Sequence changes in a minibinder against a Rubrobacter ferredoxin domain

The target is a (2Fe-2S) ferredoxin domain-containing protein from Rubrobacter.

Target sequence: MKVRPYDAHVLLCGGGDCKKRGSKEVRKVLKAELRAAGLNRDVRVDSVDCLGFCKHGPNAVVYGPNGHGGTWYLGLDEGKVPEVVSAHLKEGRPAGHLAAEYRPRKGAS

Starting binder sequence: GPNPYVEQILEVTLDNGSKFIVYVIRDSDDLVEAFLFQAKAKKGQTLVFMMKDPKELKKAEKKLEKFAKKFKDNKLIIASNLREAEEKLEKLLQ

Predicted structure:
């Protein structure tokens, strides 16, 4: 068994609607910005399905760094990614004006 | 709330090459919130959590019982250490 720690985890939507809205391009810019910031070995990026939120996509959830829980970013584009990388992933301060309010689940469908 | 504290984020690679992300969480309420989110975002995937405190782990398991039917599409592993996580993951893959 091998174990590799990460400082943060970005879950980027990769479902059909998010692909139509440019999630692949967002992922490319995100990885390029992480490499330019020296974070590409410390921040993990994975594509996930986007249930219930694809209409707002491309969307991401970021866990960490420094113990921060899931922060939602809805409606990402290539222009917004640099600030998410610099503020949230490098400085550890969620980009609050870009972040969406995540509502707690109320026993709903 | 919706932003649970996550102590560590680990990639675990099993001997057969299978990879899993393990979220290390201290508090049972934070684990429940992380599970509810990830079960929705990662439908059909195996979700792996580690809680070092056995008392908090038991609390988390009890709290999650009421959600079992709602998230039946996910496999859930909660372990107290990496060896236990490995054993449960290998058993799941058999």
């Amino acid at each position: 068994m091998k174990v590799r720690p990460y400082d943060a985890h970005v879950l980027l939507c990769g479902g059909g609607d998010c692909k139509k809205r440019g999630s692949k391009e967002v992922r490319k810019v995100l990885k390029a910005e992480l490499r330019a910031a020296g974070l590409n070995r410390d921040v993990r990026v994975d594509s996930v399905d986007c249930l219930g939120f694809c209409k707002h996509g491309p969307n991401a959830v970021v866990y960490g760094p420094n113990g921060h829980g899931g922060t939602w970013y809805l409606g990402l584009d290539e222009g917004k990614v640099p600030e998410v990388v610099s503020a949230h992933l490098k400085e550890g301060r969620p980009a609050g004006h870009l972040a969406a309010e995540y509502r707690p689940r109320k026993g709903a469908s | 709330g919706p932003n649970p504290y996550v102590e560590q984020i680990l990639e675990v690679t099993l001997d057969n090459g299978s990879k899993f992300i393990v979220y290390v969480i201290r508090d049972s309420d934070d684990l429940v919130e992380a599970f509810l989110f990830q079960a929705k975002a990662k439908k059909g995937q195996t979700l792996v959590f580690m809680m070092k405190d056995p008392k908090e782990l038991k609390k988390a398991e009890k709290k999650l019982e009421k959600f079992a039917k709602k998230f039946k599409d996910n496999k859930l592993i909660i372990a107290s250490n990496l060896r236990e996580a490995e054993e449960k993951l290998e058993k799941l893959l058999q």

All structures and binding outcomes described here are computed, and none is measured.

The first variant makes the change Y23F in the second strand of the starting binder, which is the initial template. Y23 hydrogen-bonds to target H9 and packs against target H9 and Y63. Predicted affinity falls. F23 keeps the packing but lacks the hydroxyl, suggesting that the hydrogen bond itself contributes.

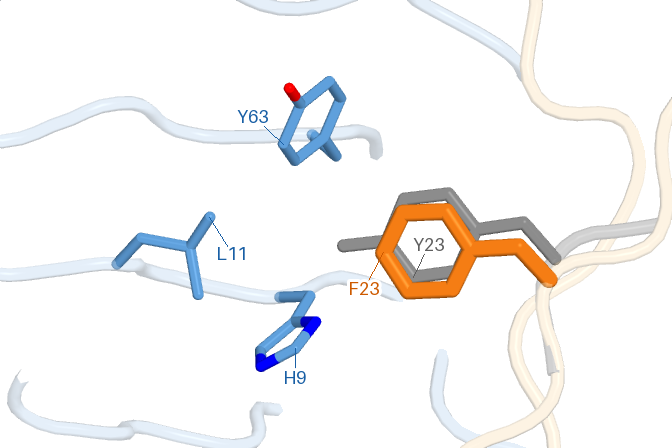
Y23F beside target H9, L11 and Y63, with the old side chain in gray, the new one in orange and target residues in blue. Throughout, dashed lines are the polar contacts of just the one model drawn; the discussion ignores those that don't recur across predictions.

Y23N replaces the same tyrosine, the partner of target H9 and Y63, with a short polar residue. This variant ranks lower than the template. N23 has no consistent target contact, so the site probably needs both the reach of the ring and its hydroxyl.

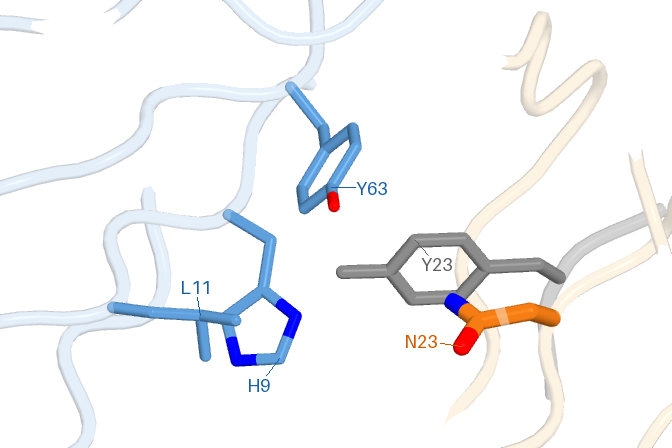
Y23N with target H9, L11 and Y63.

P2Q alters the binder's N-terminal loop, where P2 rests against target Y102. Predicted binding is about the same. Q2 only grazes target R103, and the proline contact appears dispensable.

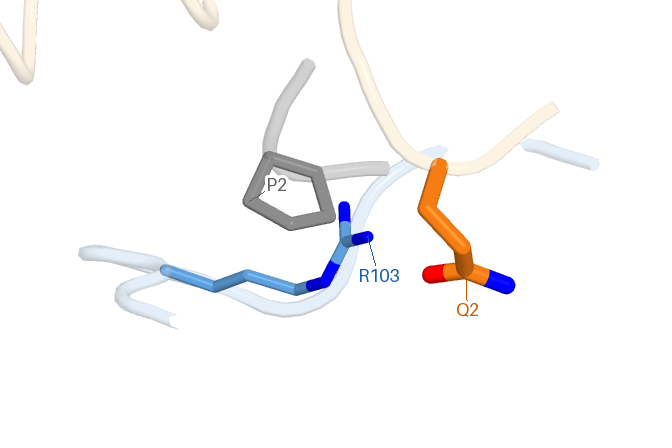
P2Q near target R103, with the old binder superimposed on the new pose.

In the binder's first helix, K40R replaces a lysine that lightly touches target L51 and R105. The modelled interface improves, and this variant becomes the template. R40 makes only marginal contact with target C50, which does not explain the gain.

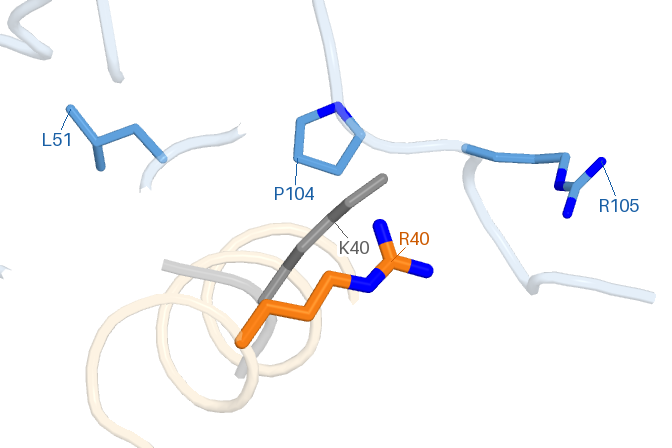
K40R with target L51, P104 and R105.

K42F changes the loop after that helix, where K42 lies against target V48. The variant ranks level with the template and is not kept. F42 packs against target L11 and V48, while binder I21 loses contact with target H9, so gain and loss may cancel.

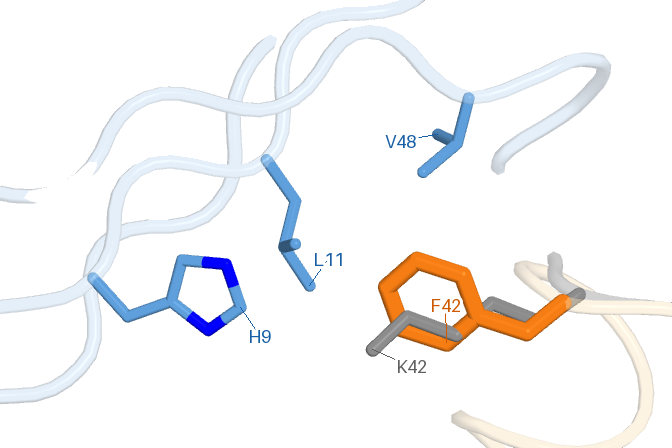
K42F with target H9, L11 and V48.

A41G removes a methyl group in the first helix that contacts target V48. The result is expected to be a weaker binder. G41 finds no stable partner and the pose shifts, suggesting that in this template nothing compensates for the lost packing.

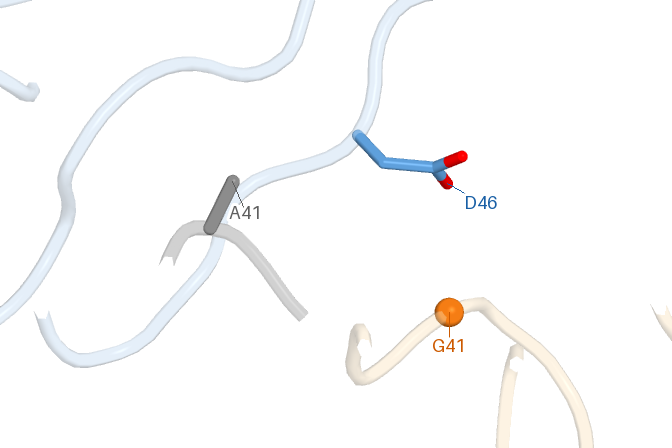
A41G near target D46, with the old binder overlaid on the new pose.

The next variant combines P4V, R40L and F67L. In the template, loop residue P4 brushes target G67, R40 brushes target C50, and F67 in the second helix packs against target A108. Predicted affinity holds steady, and the template stays. V4 skims target residues G67 to G70, L40 still grazes target C50, and L67 has no lasting contact. Binder P2 gains packing against target V61 and W72 and a backbone hydrogen bond with target G70, which may offset losses elsewhere.

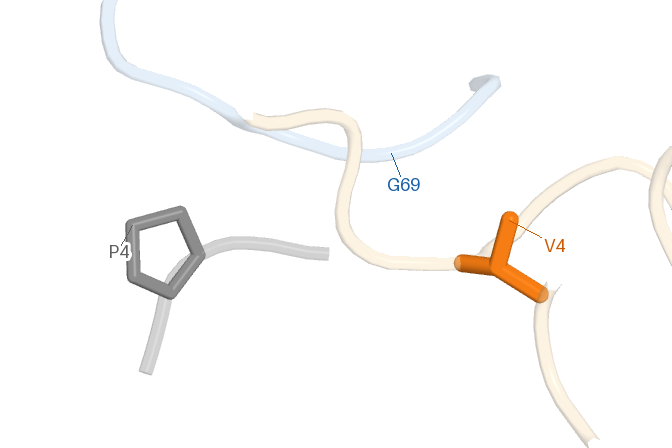
P4V near target G69, with the old binder superimposed on the new pose.

V12A shortens a residue in the first strand that rests on target M1. The ranking hardly moves, and valine is retained. A12 still reaches target M1, and binder L14 and L82 now pack there too, perhaps making up for the smaller side chain.

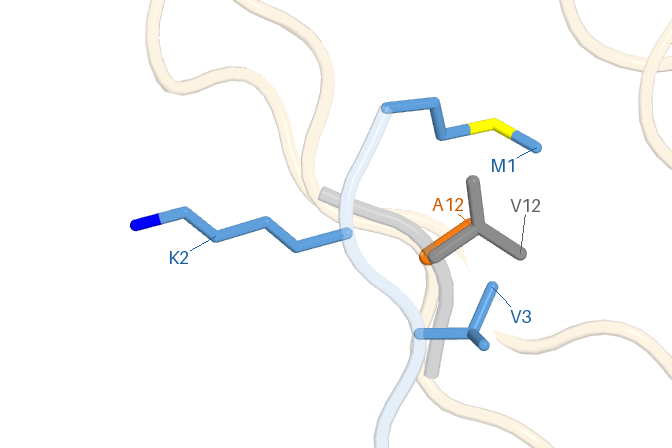
V12A with target M1, K2 and V3.

E33D and Q38S in the first helix come together with R83G in the third. Q38 lightly touches target Y63, while E33 and R83 have no regular target partner. The variant is predicted to bind far worse. D33 packs against target R105 and forms a salt bridge with it, and S38 stays near target Y63, but binder Y23 loses its packing against target H9. That loss, or a helix weakened by glycine, may outweigh the new charge pair, although no single change can be blamed.

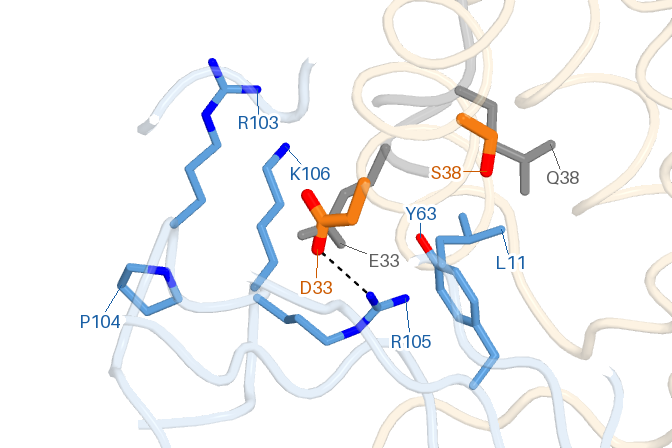
E33D and Q38S with target residues including L11, Y63 and R105.

F37M puts a flexible side chain in place of a first-helix ring that contacts target W72. Predicted binding is essentially unchanged, and the change is not adopted. M37 lies against target Y63 instead, and the backbone of binder P2 gains a hydrogen bond to target R103. An aromatic residue seems unnecessary here.

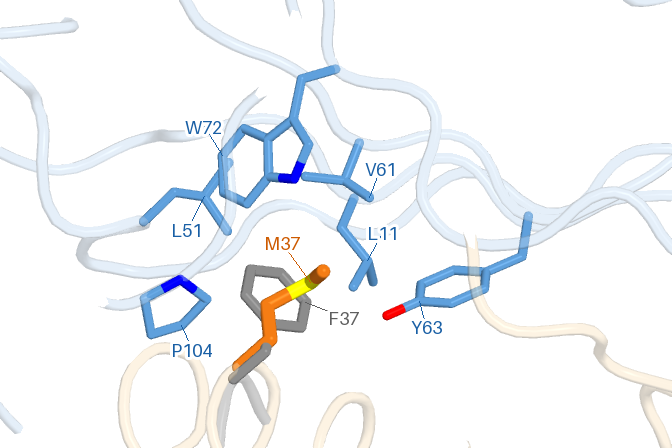
F37M with target residues including L11, V61, Y63 and W72.

L10P, L14Y and L82W replace three leucines. In the first strand, L10 packs against target V3 and P5 and L14 has no consistent contact, while loop residue L82 grazes target M1 and V3. Predicted affinity falls sharply. The binder can no longer be placed reliably on the target. Proline could distort the strand between binder I9 and E11, both of which pair with the target backbone, but the two bulky aromatics may also contribute.

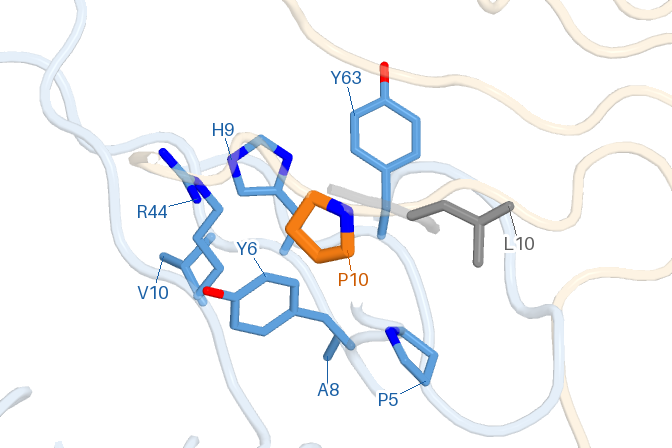
L10P overlaid on the earlier design's pose, with target residues including P5, Y6, A8 and H9.

Another variant carries F37T, A41G and M50I. F37 contacts target W72, A41 contacts target V48, and M50 in the third strand has no stable target partner. This combination ranks higher and becomes the template. T37 keeps the contact with target W72, G41 forms backbone hydrogen bonds with target D49 and C50, and I50 remains unengaged. Binder Q38 gains packing against target L11, while binder I21 loses it against target H9. Since A41G alone ranks lower, glycine probably helps only in context, perhaps because the smaller T37 lets the backbones approach.

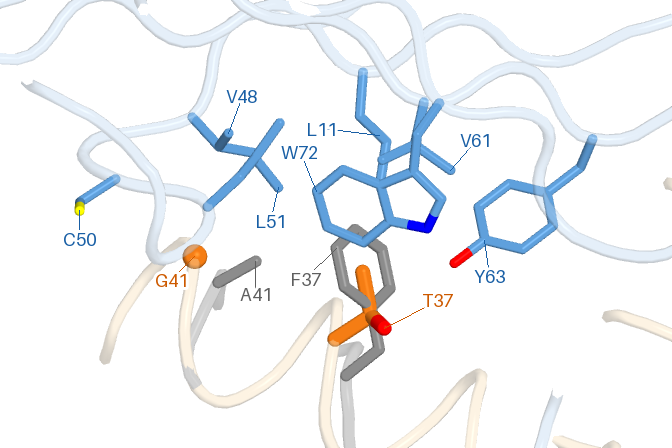
F37T and A41G with target residues including V48, C50, V61 and W72.

I21Y enlarges a second-strand residue that lies against target R44. The modelled interface deteriorates markedly. Y21 packs against target Y6 and R44 and hydrogen-bonds to the latter. Binder L82 gains contact with target V3, and binder E11 gains a hydrogen bond to target Y6 but loses its salt bridge with target R44. The added contacts apparently cannot replace that charge pair.

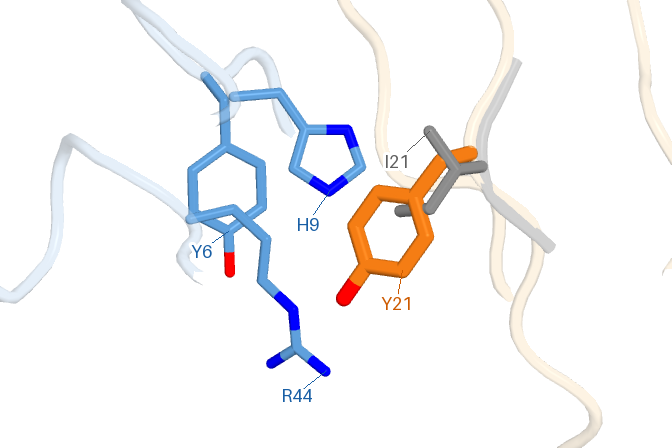
I21Y with target Y6, H9 and R44.

V32L lengthens a first-helix residue with no persistent target contact. The variant ranks about the same and is set aside. L32 does not engage the target either, which fits the neutral result.

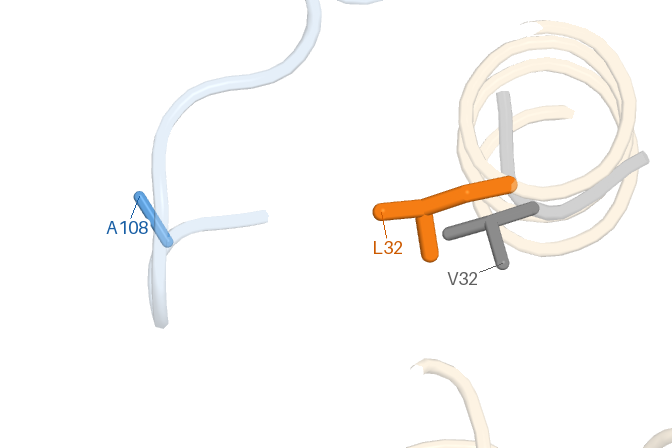
V32L near target A108.

E11Q, A34G and L82F are made together. E11 pairs with the backbone of target R4, packs against target Y6 and forms the salt bridge with target R44. A34 in the first helix brushes target Y63, and L82 brushes target M1 and V3. A weaker binder is predicted. Q11 keeps the backbone pairing, but loses the packing and trades the salt bridge for a hydrogen bond, while G34 and F82 remain marginal. Binder V6 exchanges packing against target Y63 for a backbone bond with target G67, and binder T37 and R40 gain contacts with target V61 and L51, respectively. As with I21Y, the lost salt bridge is a plausible cause, though it is not isolated here.

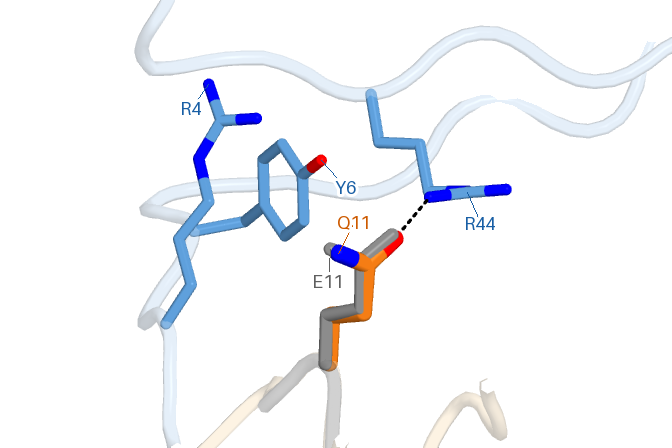
E11Q with target R4, Y6 and R44.

K42F is now made in the current template, where K42 only skims target S47 and V48. Predicted affinity rises, and the change is carried forward. F42 packs against target H9, L11, D46 and V48. Binder V6 gains a backbone bond with target G67 and binder T37 reaches target V61, while binder Q38 leaves target L11. The same change is neutral before F37T, A41G and M50I, so these probably let the ring settle more fully onto this partly hydrophobic patch.

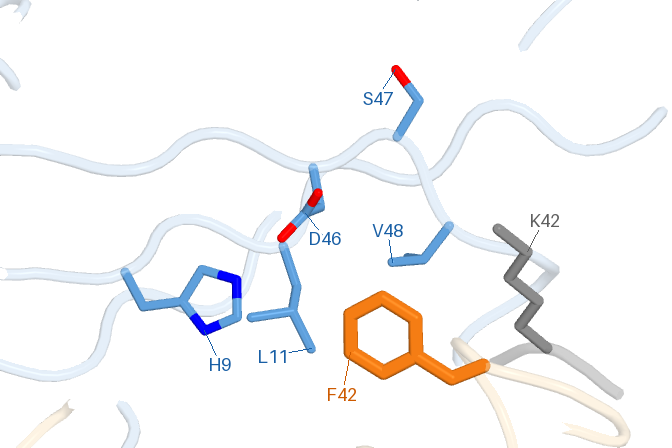
K42F with target H9, L11, D46, S47 and V48.

Y5E, A34F and F42D form the next variant. Loop residue Y5 grazes target G67 and G69, A34 grazes target Y63, and F42 covers target H9, L11, D46 and V48. The variant ranks far lower. E5 makes only light contacts and F34 packs against target Y63. D42 still touches target V48 and hydrogen-bonds to the backbone of target D49, but sits near that residue's negative charge. Binder N3 and P4 gain contacts, while binder V6, Y23 and T37 lose theirs with target G67, Y63 and V61, respectively. Lost aromatic packing and charge repulsion are likely causes, though the other changes may share responsibility.

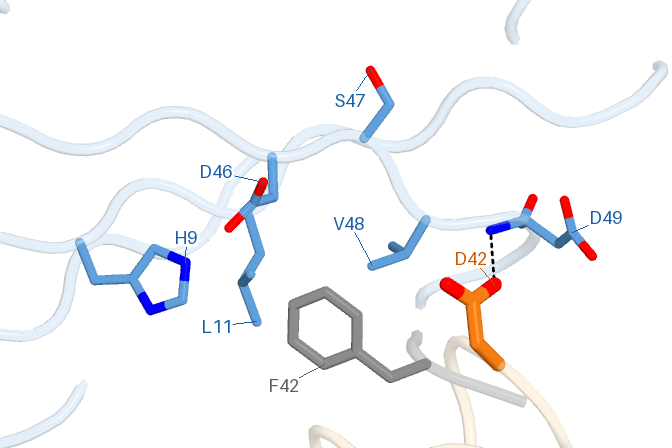
F42D with target residues including H9, L11, V48 and D49.

The best design overall carries F37T, K40R, A41G, K42F and M50I. It is predicted to bind far better than the starting binder, and its interface is modelled with confidence.

Final binder sequence: GPNPYVEQILEVTLDNGSKFIVYVIRDSDDLVEAFLTQARGFKGQTLVFIMKDPKELKKAEKKLEKFAKKFKDNKLIIASNLREAEEKLEKLLQ

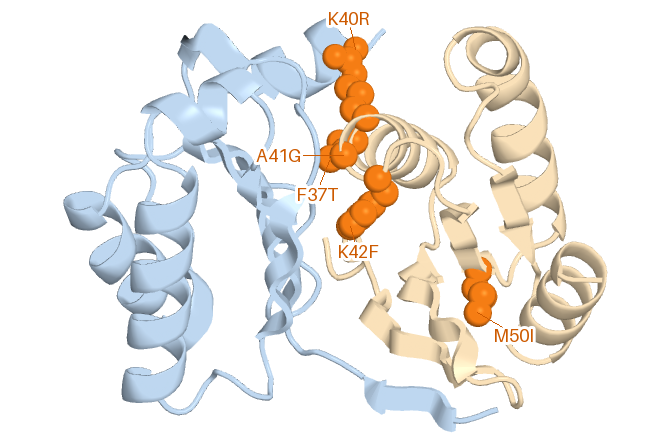
The final complex, with the target in pale blue, the binder in pale orange and side chains that differ from the start as orange spheres.

The predictions favor a binder whose first strand pairs through I9, E11 and T13 with the backbone of target Y6, R4 and K2, with hydrophobic side chains at binder positions 9, 10 and 12. They favor glutamate at 11 for the salt bridge to target R44, isoleucine over tyrosine at 21, and tyrosine at 23 to hydrogen-bond with target H9 and pack against target Y63. Around the end of the first helix, the preferred residues come as a set: threonine at 37 against target V61 and W72, glycine at 41 bonded to the backbone of target D49, and phenylalanine at 42 over target H9, L11, D46 and V48. Arginine is preferred to lysine at binder position 40 for no evident reason, while positions 2, 12 and 32 tolerate the changes tried.

The predictions disfavor replacing binder Y23, disturbing the salt bridge of binder E11, and introducing G41 alone. Less certainly, since the evidence comes from combined changes, they also argue against proline in the pairing strand and an acidic residue at binder position 42.